# Side-chain choices in a thioredoxin minibinder

The target is thioredoxin from Hyphomicrobiales, a member of a family of disulfide-reducing proteins. Its binding site spans a tryptophan-bearing loop, the adjoining helix, a strand residue and neighbouring loops.

Target sequence: MRNIVRSMRILSASAFVLLVSTAAGAVELKGYDQKSFEAAQKAGTPIIVDIWASWCPTCAAQQPIIEKLTSSSDFSDLTIFRVDFDKQKDVVRSFKAQSQSTLIAFKGDSETARSVGDTDAKSIEKLFRSTLKKN

The starting binder has 75 residues and meets this site with helices 2 and 3: GAEEEFERKMDELKELYKKELGEEKGKKIFEEQVKMFKKHAKKNEEHYEPFYNDAINYFKQLVKDERAKKAAKQQ

Modelled complex:
């Protein structure tokens, strides 16, 4: 079957499903906005920057893990800023990131961890916990 | 050109998915990724390499998970 790209060129549509990831509707994600991000940093609240693309399978595998973590009371003050890898290239560059599926953790204005392409629940949780107080 | 090379790399990767994850399981997972790409990346050659690299990364994670499950069953 050698028509993968050709089908894409023809826009053979959409057919389907859209992947309204039902999970996406349950997670409190904010599209990245510089003012909101800076305000969260000033507030000292835990922050995750999620550099994401809709076509990215690794990103899709990360989302259920992220949703489970954000439903935990441990992360009730966490804010996740989603950066669109394709539409917000300047923001991607400002975080010194080069790839979708990048997760970056902040505690206030300090970056505490980052990863690229990680789909392991334990290591993603560790990255999320780096945004919290050490204890 | 770019399209033909991308298609060749994706065909090779599909066979790796099938070989390492099982014919039906590997094929299903690979085809779901291709559906996602077709829906969201449209006619944009600039997505070929990033998508291929993402699919390789995801494949490696799946193989790692299979090995971890196998090790855990030894208990």
């Amino acid at each position: 079957m050698r028509n993968i790209v050709r089908s894409m060129r023809i826009l053979s549509a959409s057919a389907f499903v859209l992947l309204v990831s039902t999970a996406a509707g349950a997670v409190e994600l904010k599209g990245y906005d510089q003012k909101s991000f800076e305000a969260a940093q000033k507030a000292g609240t835990p922050i995750i920057v999620d550099i994401w693309a809709s076509w990215c399978p690794t990103c899709a595998a990360q989302q259920p893990i992220i949703e489970k973590l954000t439903s935990s009371s441990d992360f009730s003050d966490l804010t996740i800023f989603r950066v669109d890898f394709d539409k917000q290239k300047d923001v991607v560059r400002s975080f010194k990131a080069q790839s979708q599926s990048t997760l970056i953790a902040f505690k206030g204005d300090s970056e505490t961890a980052r990863s690229v392409g990680d789909t392991d629940a334990k290591s993603i949780e560790k990255l999320f916990r780096s945004t919290l107080k050490k204890n | 050109g770019a399209e033909e090379e991308f298609e060749r790399k994706m065909d090779e990767l599909k066979e790796l998915y099938k070989k390492e994850l099982g014919e039906e399981k590997g094929k299903k997972i690979f085809e779901e990724q291709v559906k996602m790409f077709k829906k969201h990346a449209k006619k944009n050659e600039e997505h070929y390499e990033p998508f291929y690299n993402d699919a390789i990364n995801y494949f490696k994670q799946l193989v790692k998970d299979e090995r971890a499950k196998k090790a855990a069953k030894q208990q």

All structures and effects here are computed predictions, not measurements. Each mutant makes one change in the binder and is compared with the parent sequence, the best design so far.

## 1. p.Gln61Tyr

Q: Binder Gln61, in helix 3, rests against target Thr119 and hydrogen-bonds to it. What does tyrosine do here?

A: Predicted affinity falls. No reliable pose emerges, so contacts cannot explain why.

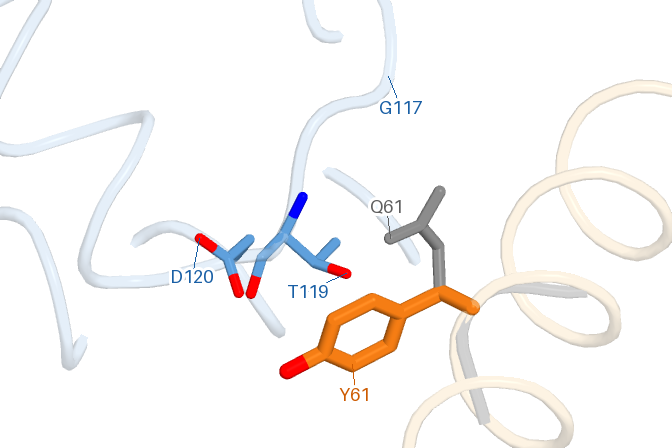
p.Gln61Tyr overlaid on the parent pose, with the old side chain gray, the new orange, and target Gly117, Thr119 and Asp120 blue. In every panel, a dashed line is a polar contact in that particular model; the text counts only contacts that most of the models share.

## 2. p.Gln61Asn

Q: What if the amide touching target Thr119 is shortened to asparagine?

A: Predicted affinity rises sharply, and this becomes the parent sequence. Asn61 hydrogen-bonds to target Thr119 and the Gly117 backbone, suggesting that the shorter amide fits this loop better. Elsewhere, binder Tyr58 gains target Pro57, binder Met36 loses target Ala60, and binder Asp65 now lies near target Asp120.

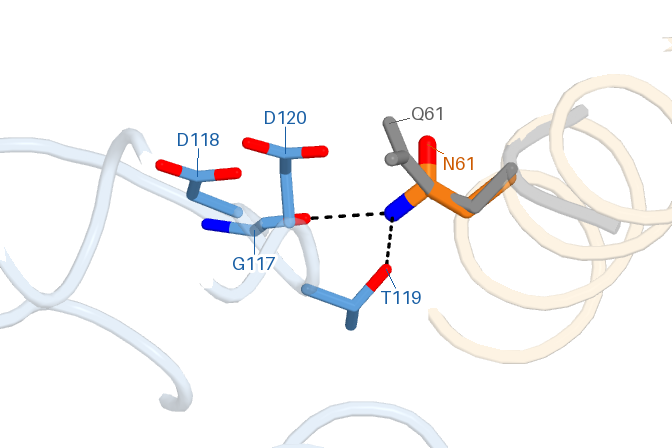
p.Gln61Asn beside target Gly117 through Asp120.

## 3. p.Phe51Tyr

Q: Binder Phe51, in helix 3, lies against target Trp55 and Pro57. What does adding a hydroxyl do?

A: Predicted affinity is lower. Tyr51 keeps those contacts, but the parent's hydrogen bond from binder Asp54 to target Gln100 disappears. The hydroxyl may unsettle its surroundings.

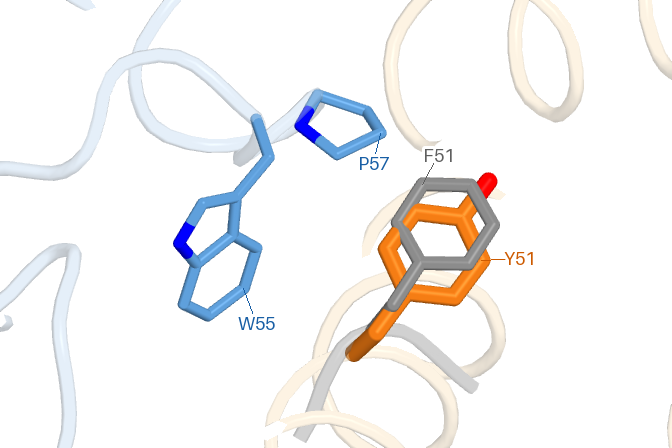
p.Phe51Tyr with target Trp55 and Pro57.

## 4. p.Phe51Ile

Q: How does isoleucine compare with the ring against target Trp55 and Pro57?

A: Predicted affinity falls steeply, and the binder's placement becomes uncertain. A branched side chain probably cannot reproduce the ring's flat packing surface.

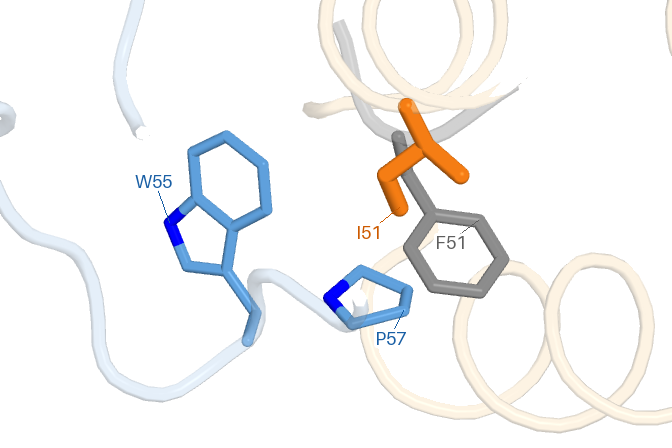
p.Phe51Ile with target Trp55 and Pro57.

## 5. p.Asp54Gln

Q: Binder Asp54, in helix 3, touches target Cys56, Pro57 and Thr58, hydrogen-bonding to Gln100 and to Thr58's backbone and side chain. What happens with glutamine?

A: Predicted affinity is much lower, with no dependable pose. A short carboxylate suits backbone NH groups at the start of a helix, a fit that longer, neutral glutamine may miss.

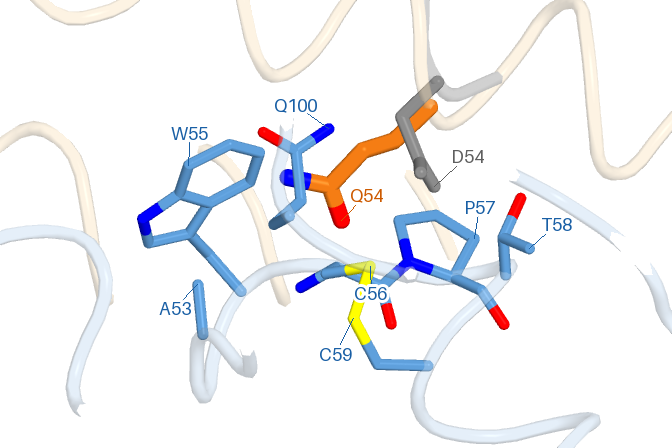
p.Asp54Gln overlaid on the parent pose, near target Cys56, Pro57, Thr58 and Gln100.

## 6. p.Asn57Tyr

Q: Binder Asn57, in helix 3, hydrogen-bonds to target Thr58 and the Gly117 backbone. How does tyrosine fare?

A: Predicted affinity falls a long way. The complex cannot be modelled confidently; the ring is perhaps too bulky to bridge these target segments.

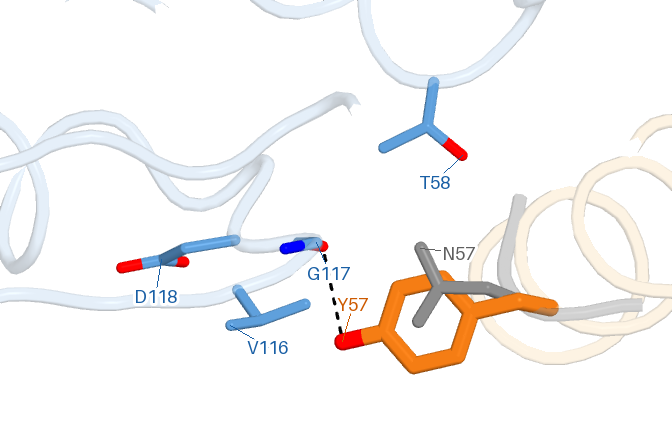
p.Asn57Tyr near target Thr58 and Gly117.

## 7. p.Asp54Phe

Q: What follows when phenylalanine replaces the aspartate bonded to target Thr58 and Gln100?

A: Predicted affinity is far lower, and the pose is unresolved. The ring cannot make aspartate's side-chain hydrogen bonds and may crowd the site.

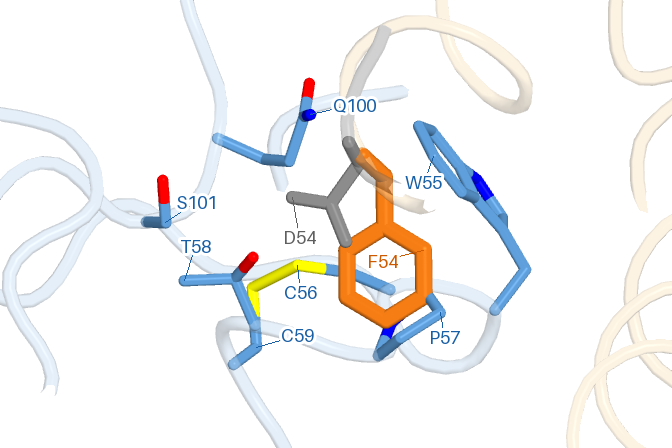
p.Asp54Phe overlaid on the parent pose, near target Pro57, Thr58 and Gln100.

## 8. p.Asp54Thr

Q: And if small, polar threonine takes that aspartate's place against target Thr58?

A: Again predicted affinity falls sharply, without a trustworthy pose. A hydroxyl apparently cannot replace the carboxylate's charge and geometry.

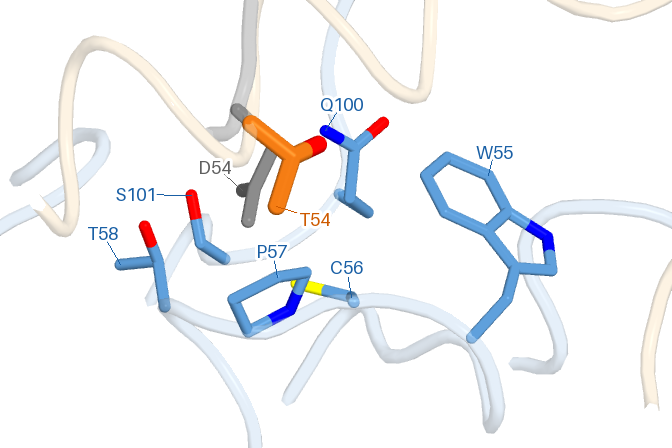
p.Asp54Thr overlaid on the parent pose, near target Cys56, Thr58 and Gln100.

## 9. p.Asp65Gln

Q: Binder Asp65, in helix 3, sits near target Asp120. What does glutamine do here?

A: Predicted affinity is higher, and the change joins the parent sequence. Gln65 hydrogen-bonds to the backbone and side chain of target Thr119. Both these bonds and relief of repulsion between negative charges probably contribute.

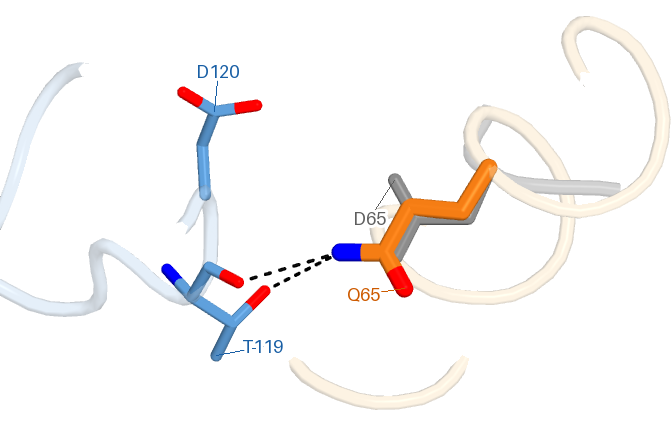
p.Asp65Gln with target Thr119 and Asp120.

## 10. p.Tyr58Trp

Q: Binder Tyr58, in helix 3, contacts target Pro57 and Ala61. How does a larger aromatic compare?

A: Predicted affinity is essentially unchanged, so tyrosine stays. Trp58 retains target Pro57 but loses Ala61, suggesting that the latter contact is dispensable or compensated.

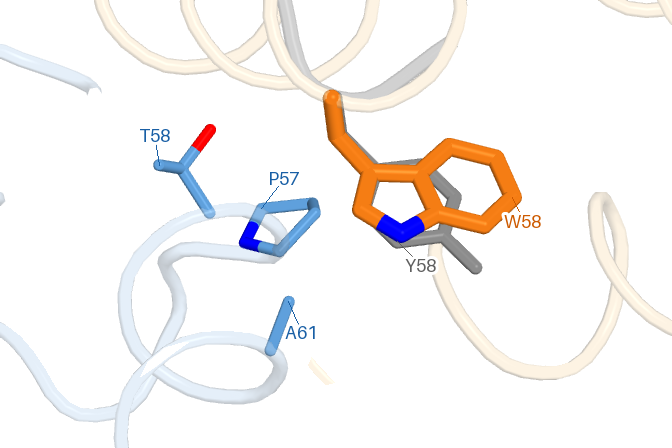
p.Tyr58Trp with target Pro57, Thr58 and Ala61.

## 11. p.Asp54Gly

Q: What if glycine removes the side chain bonded to target Thr58 and Gln100?

A: Predicted affinity is much lower, and no convincing pose forms. Glycine cannot crowd the site, so lost carboxylate interactions are a likely cause, possibly alongside a looser helix.

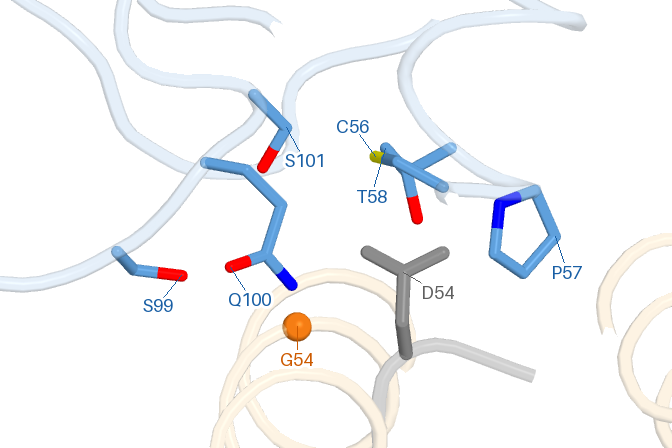
p.Asp54Gly near target Pro57, Thr58 and Gln100.

## 12. p.His47Leu

Q: Binder His47, in helix 3, touches target Trp55 and Asp86, hydrogen-bonding to the latter. What happens with leucine?

A: Predicted affinity rises, making this the parent sequence. Leu47 contacts only target Trp55, which binder Ala41 no longer touches. Nonpolar packing against the indole seems to outweigh the lost hydrogen bond.

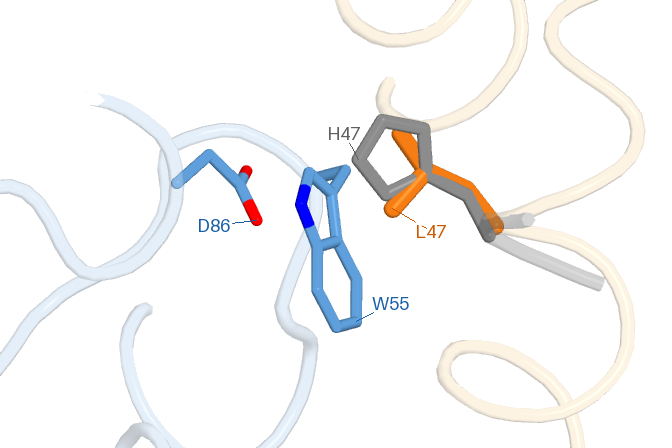
p.His47Leu with target Trp55 and Asp86.

## 13. p.Leu47Tyr

Q: Binder Leu47 now rests on target Trp55. How does tyrosine compare?

A: Predicted affinity falls steeply. Tyr47 finds no lasting target contact, and binder Met36 loses target Trp55, Cys56 and Pro57. Binder His40, Ala55 and Tyr58 gain target Asp86, Pro57 and Thr58, respectively, suggesting that the ring shifts the binder's seating.

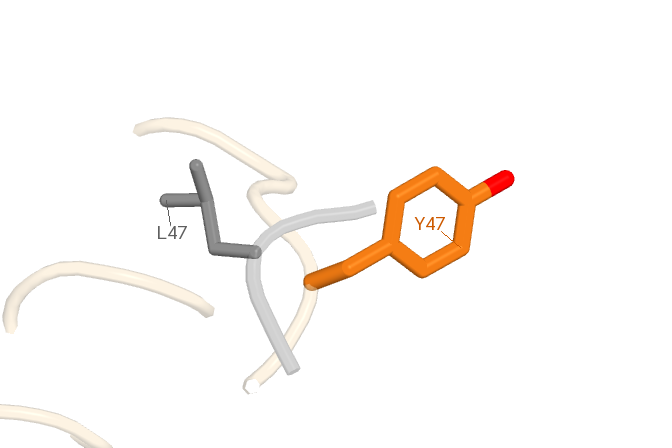
p.Leu47Tyr with the parent overlaid on the new pose and no target residue close enough to draw.

## 14. p.Asn61Gly

Q: Binder Asn61 hydrogen-bonds to target Thr119 and the Gly117 backbone. What does glycine do?

A: Predicted affinity is far lower. Gly61 only grazes target Thr119, so the missing hydrogen bonds probably account for much of the loss.

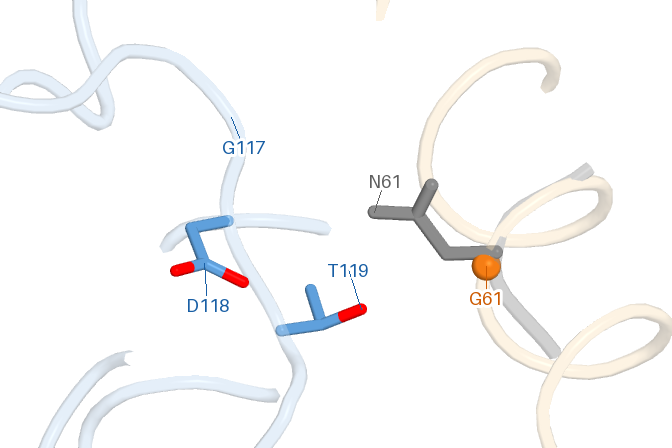
p.Asn61Gly with target Gly117, Asp118 and Thr119.

## 15. p.Phe51Leu

Q: What happens when leucine replaces the phenylalanine against target Trp55 and Pro57?

A: Predicted affinity falls heavily, leaving the pose in doubt. As with isoleucine, being hydrophobic appears insufficient without the ring's shape.

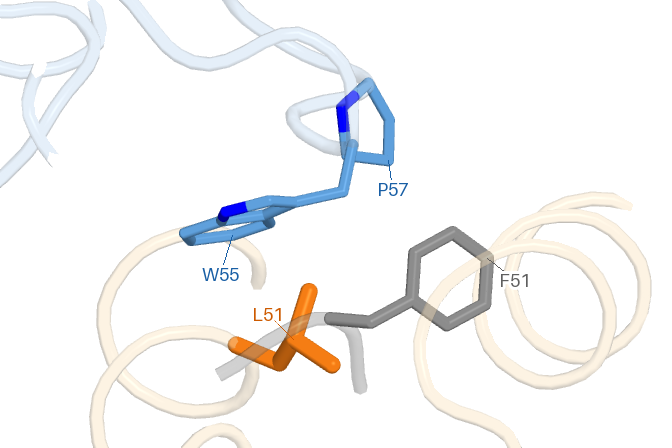
p.Phe51Leu with target Trp55 and Pro57.

## 16. p.Leu47Phe

Q: How does phenylalanine fare in place of the leucine on target Trp55?

A: Predicted affinity is much lower. Phe47 touches target Trp55 and Asp86, so contacts alone do not explain this. Like tyrosine, it may be too large or rigid.

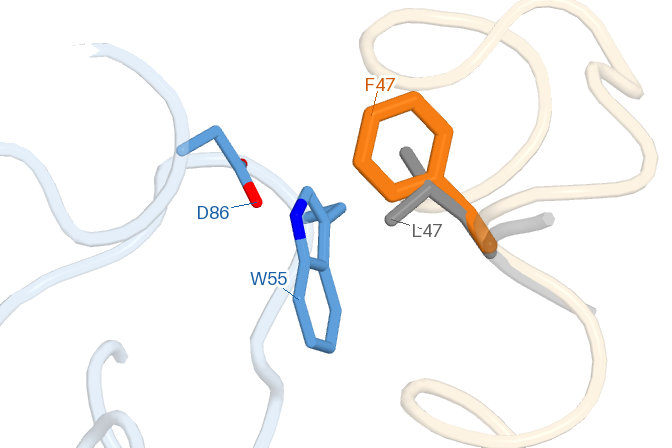
p.Leu47Phe with target Trp55 and Asp86.

## 17. p.Asn57Arg

Q: Binder Asn57 links target Thr58 and Gly117. What does arginine do?

A: Predicted affinity falls. Arg57 hydrogen-bonds to target Ser101 and leans on Gly117, which seemingly does not repay the loss of the short amide's bridge.

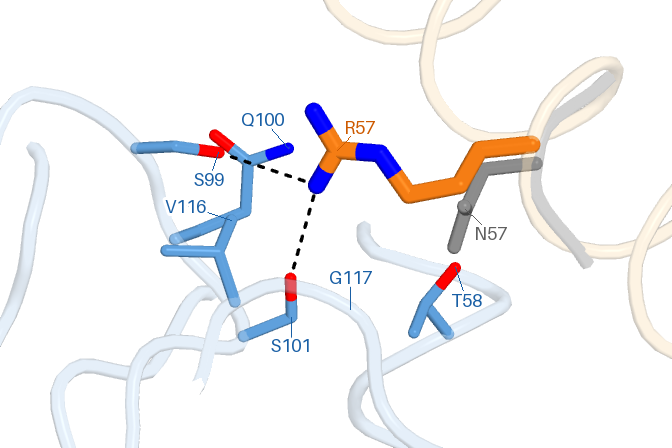
p.Asn57Arg near target Thr58, Ser101 and Gly117.

## 18. p.Leu47Gly

Q: What if glycine replaces the leucine against target Trp55?

A: Predicted affinity is far lower. Gly47 makes no consistent target contact, and binder Met36 loses target Trp55 and Cys56. Leucine may help seat neighbouring residues as well as supplying its own contact.

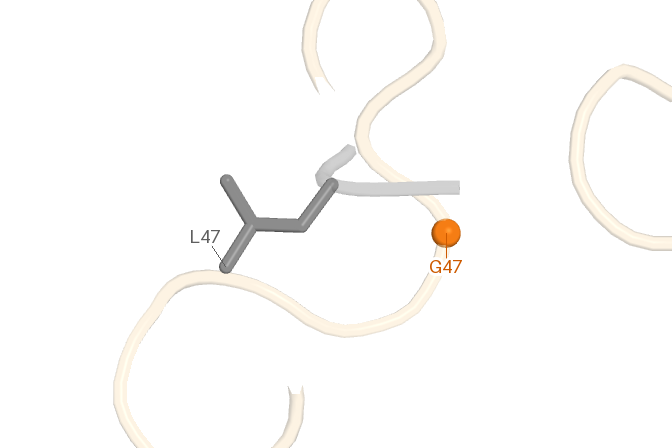
p.Leu47Gly with the parent overlaid on the new pose and no target residue near enough to show.

## What this target wants

The best design carries p.His47Leu/p.Gln61Asn/p.Asp65Gln, with a confidently modelled interface and far higher predicted affinity than the start.

Its sequence: GAEEEFERKMDELKELYKKELGEEKGKKIFEEQVKMFKKHAKKNEELYEPFYNDAINYFKNLVKQERAKKAAKQQ

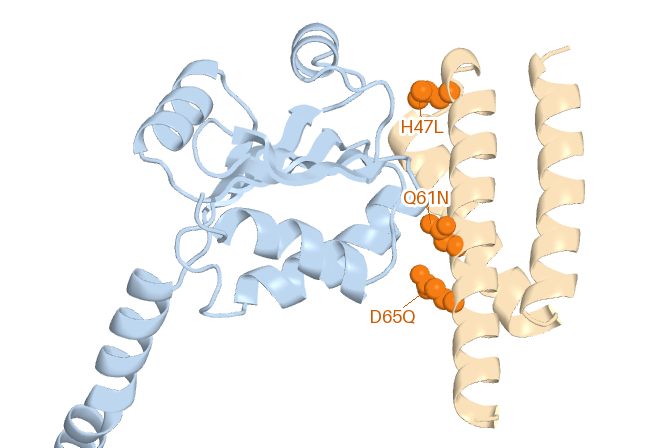
The final complex, with the target pale blue, the binder pale orange and side chains differing from the start as orange spheres.

Around target Trp55 and Pro57, the predictions favor closely fitted nonpolar side chains: leucine at binder position 47 and phenylalanine at 51. Position 58 accepts tyrosine or tryptophan. Binder Gln33, Met36, His40 and Pro50 also cover this patch, but their preferences are untested.

At target Thr58 and the Gly117 loop, they favor short polar groups: binder Asp54, Asn57 and Asn61. At binder position 65, near target Asp120, neutral glutamine is preferred to aspartate.

They argue against replacing binder Asp54, against bulky residues at 57, tyrosine or glycine at 61, large rings or glycine at 47, and branched aliphatics or an added hydroxyl at 51.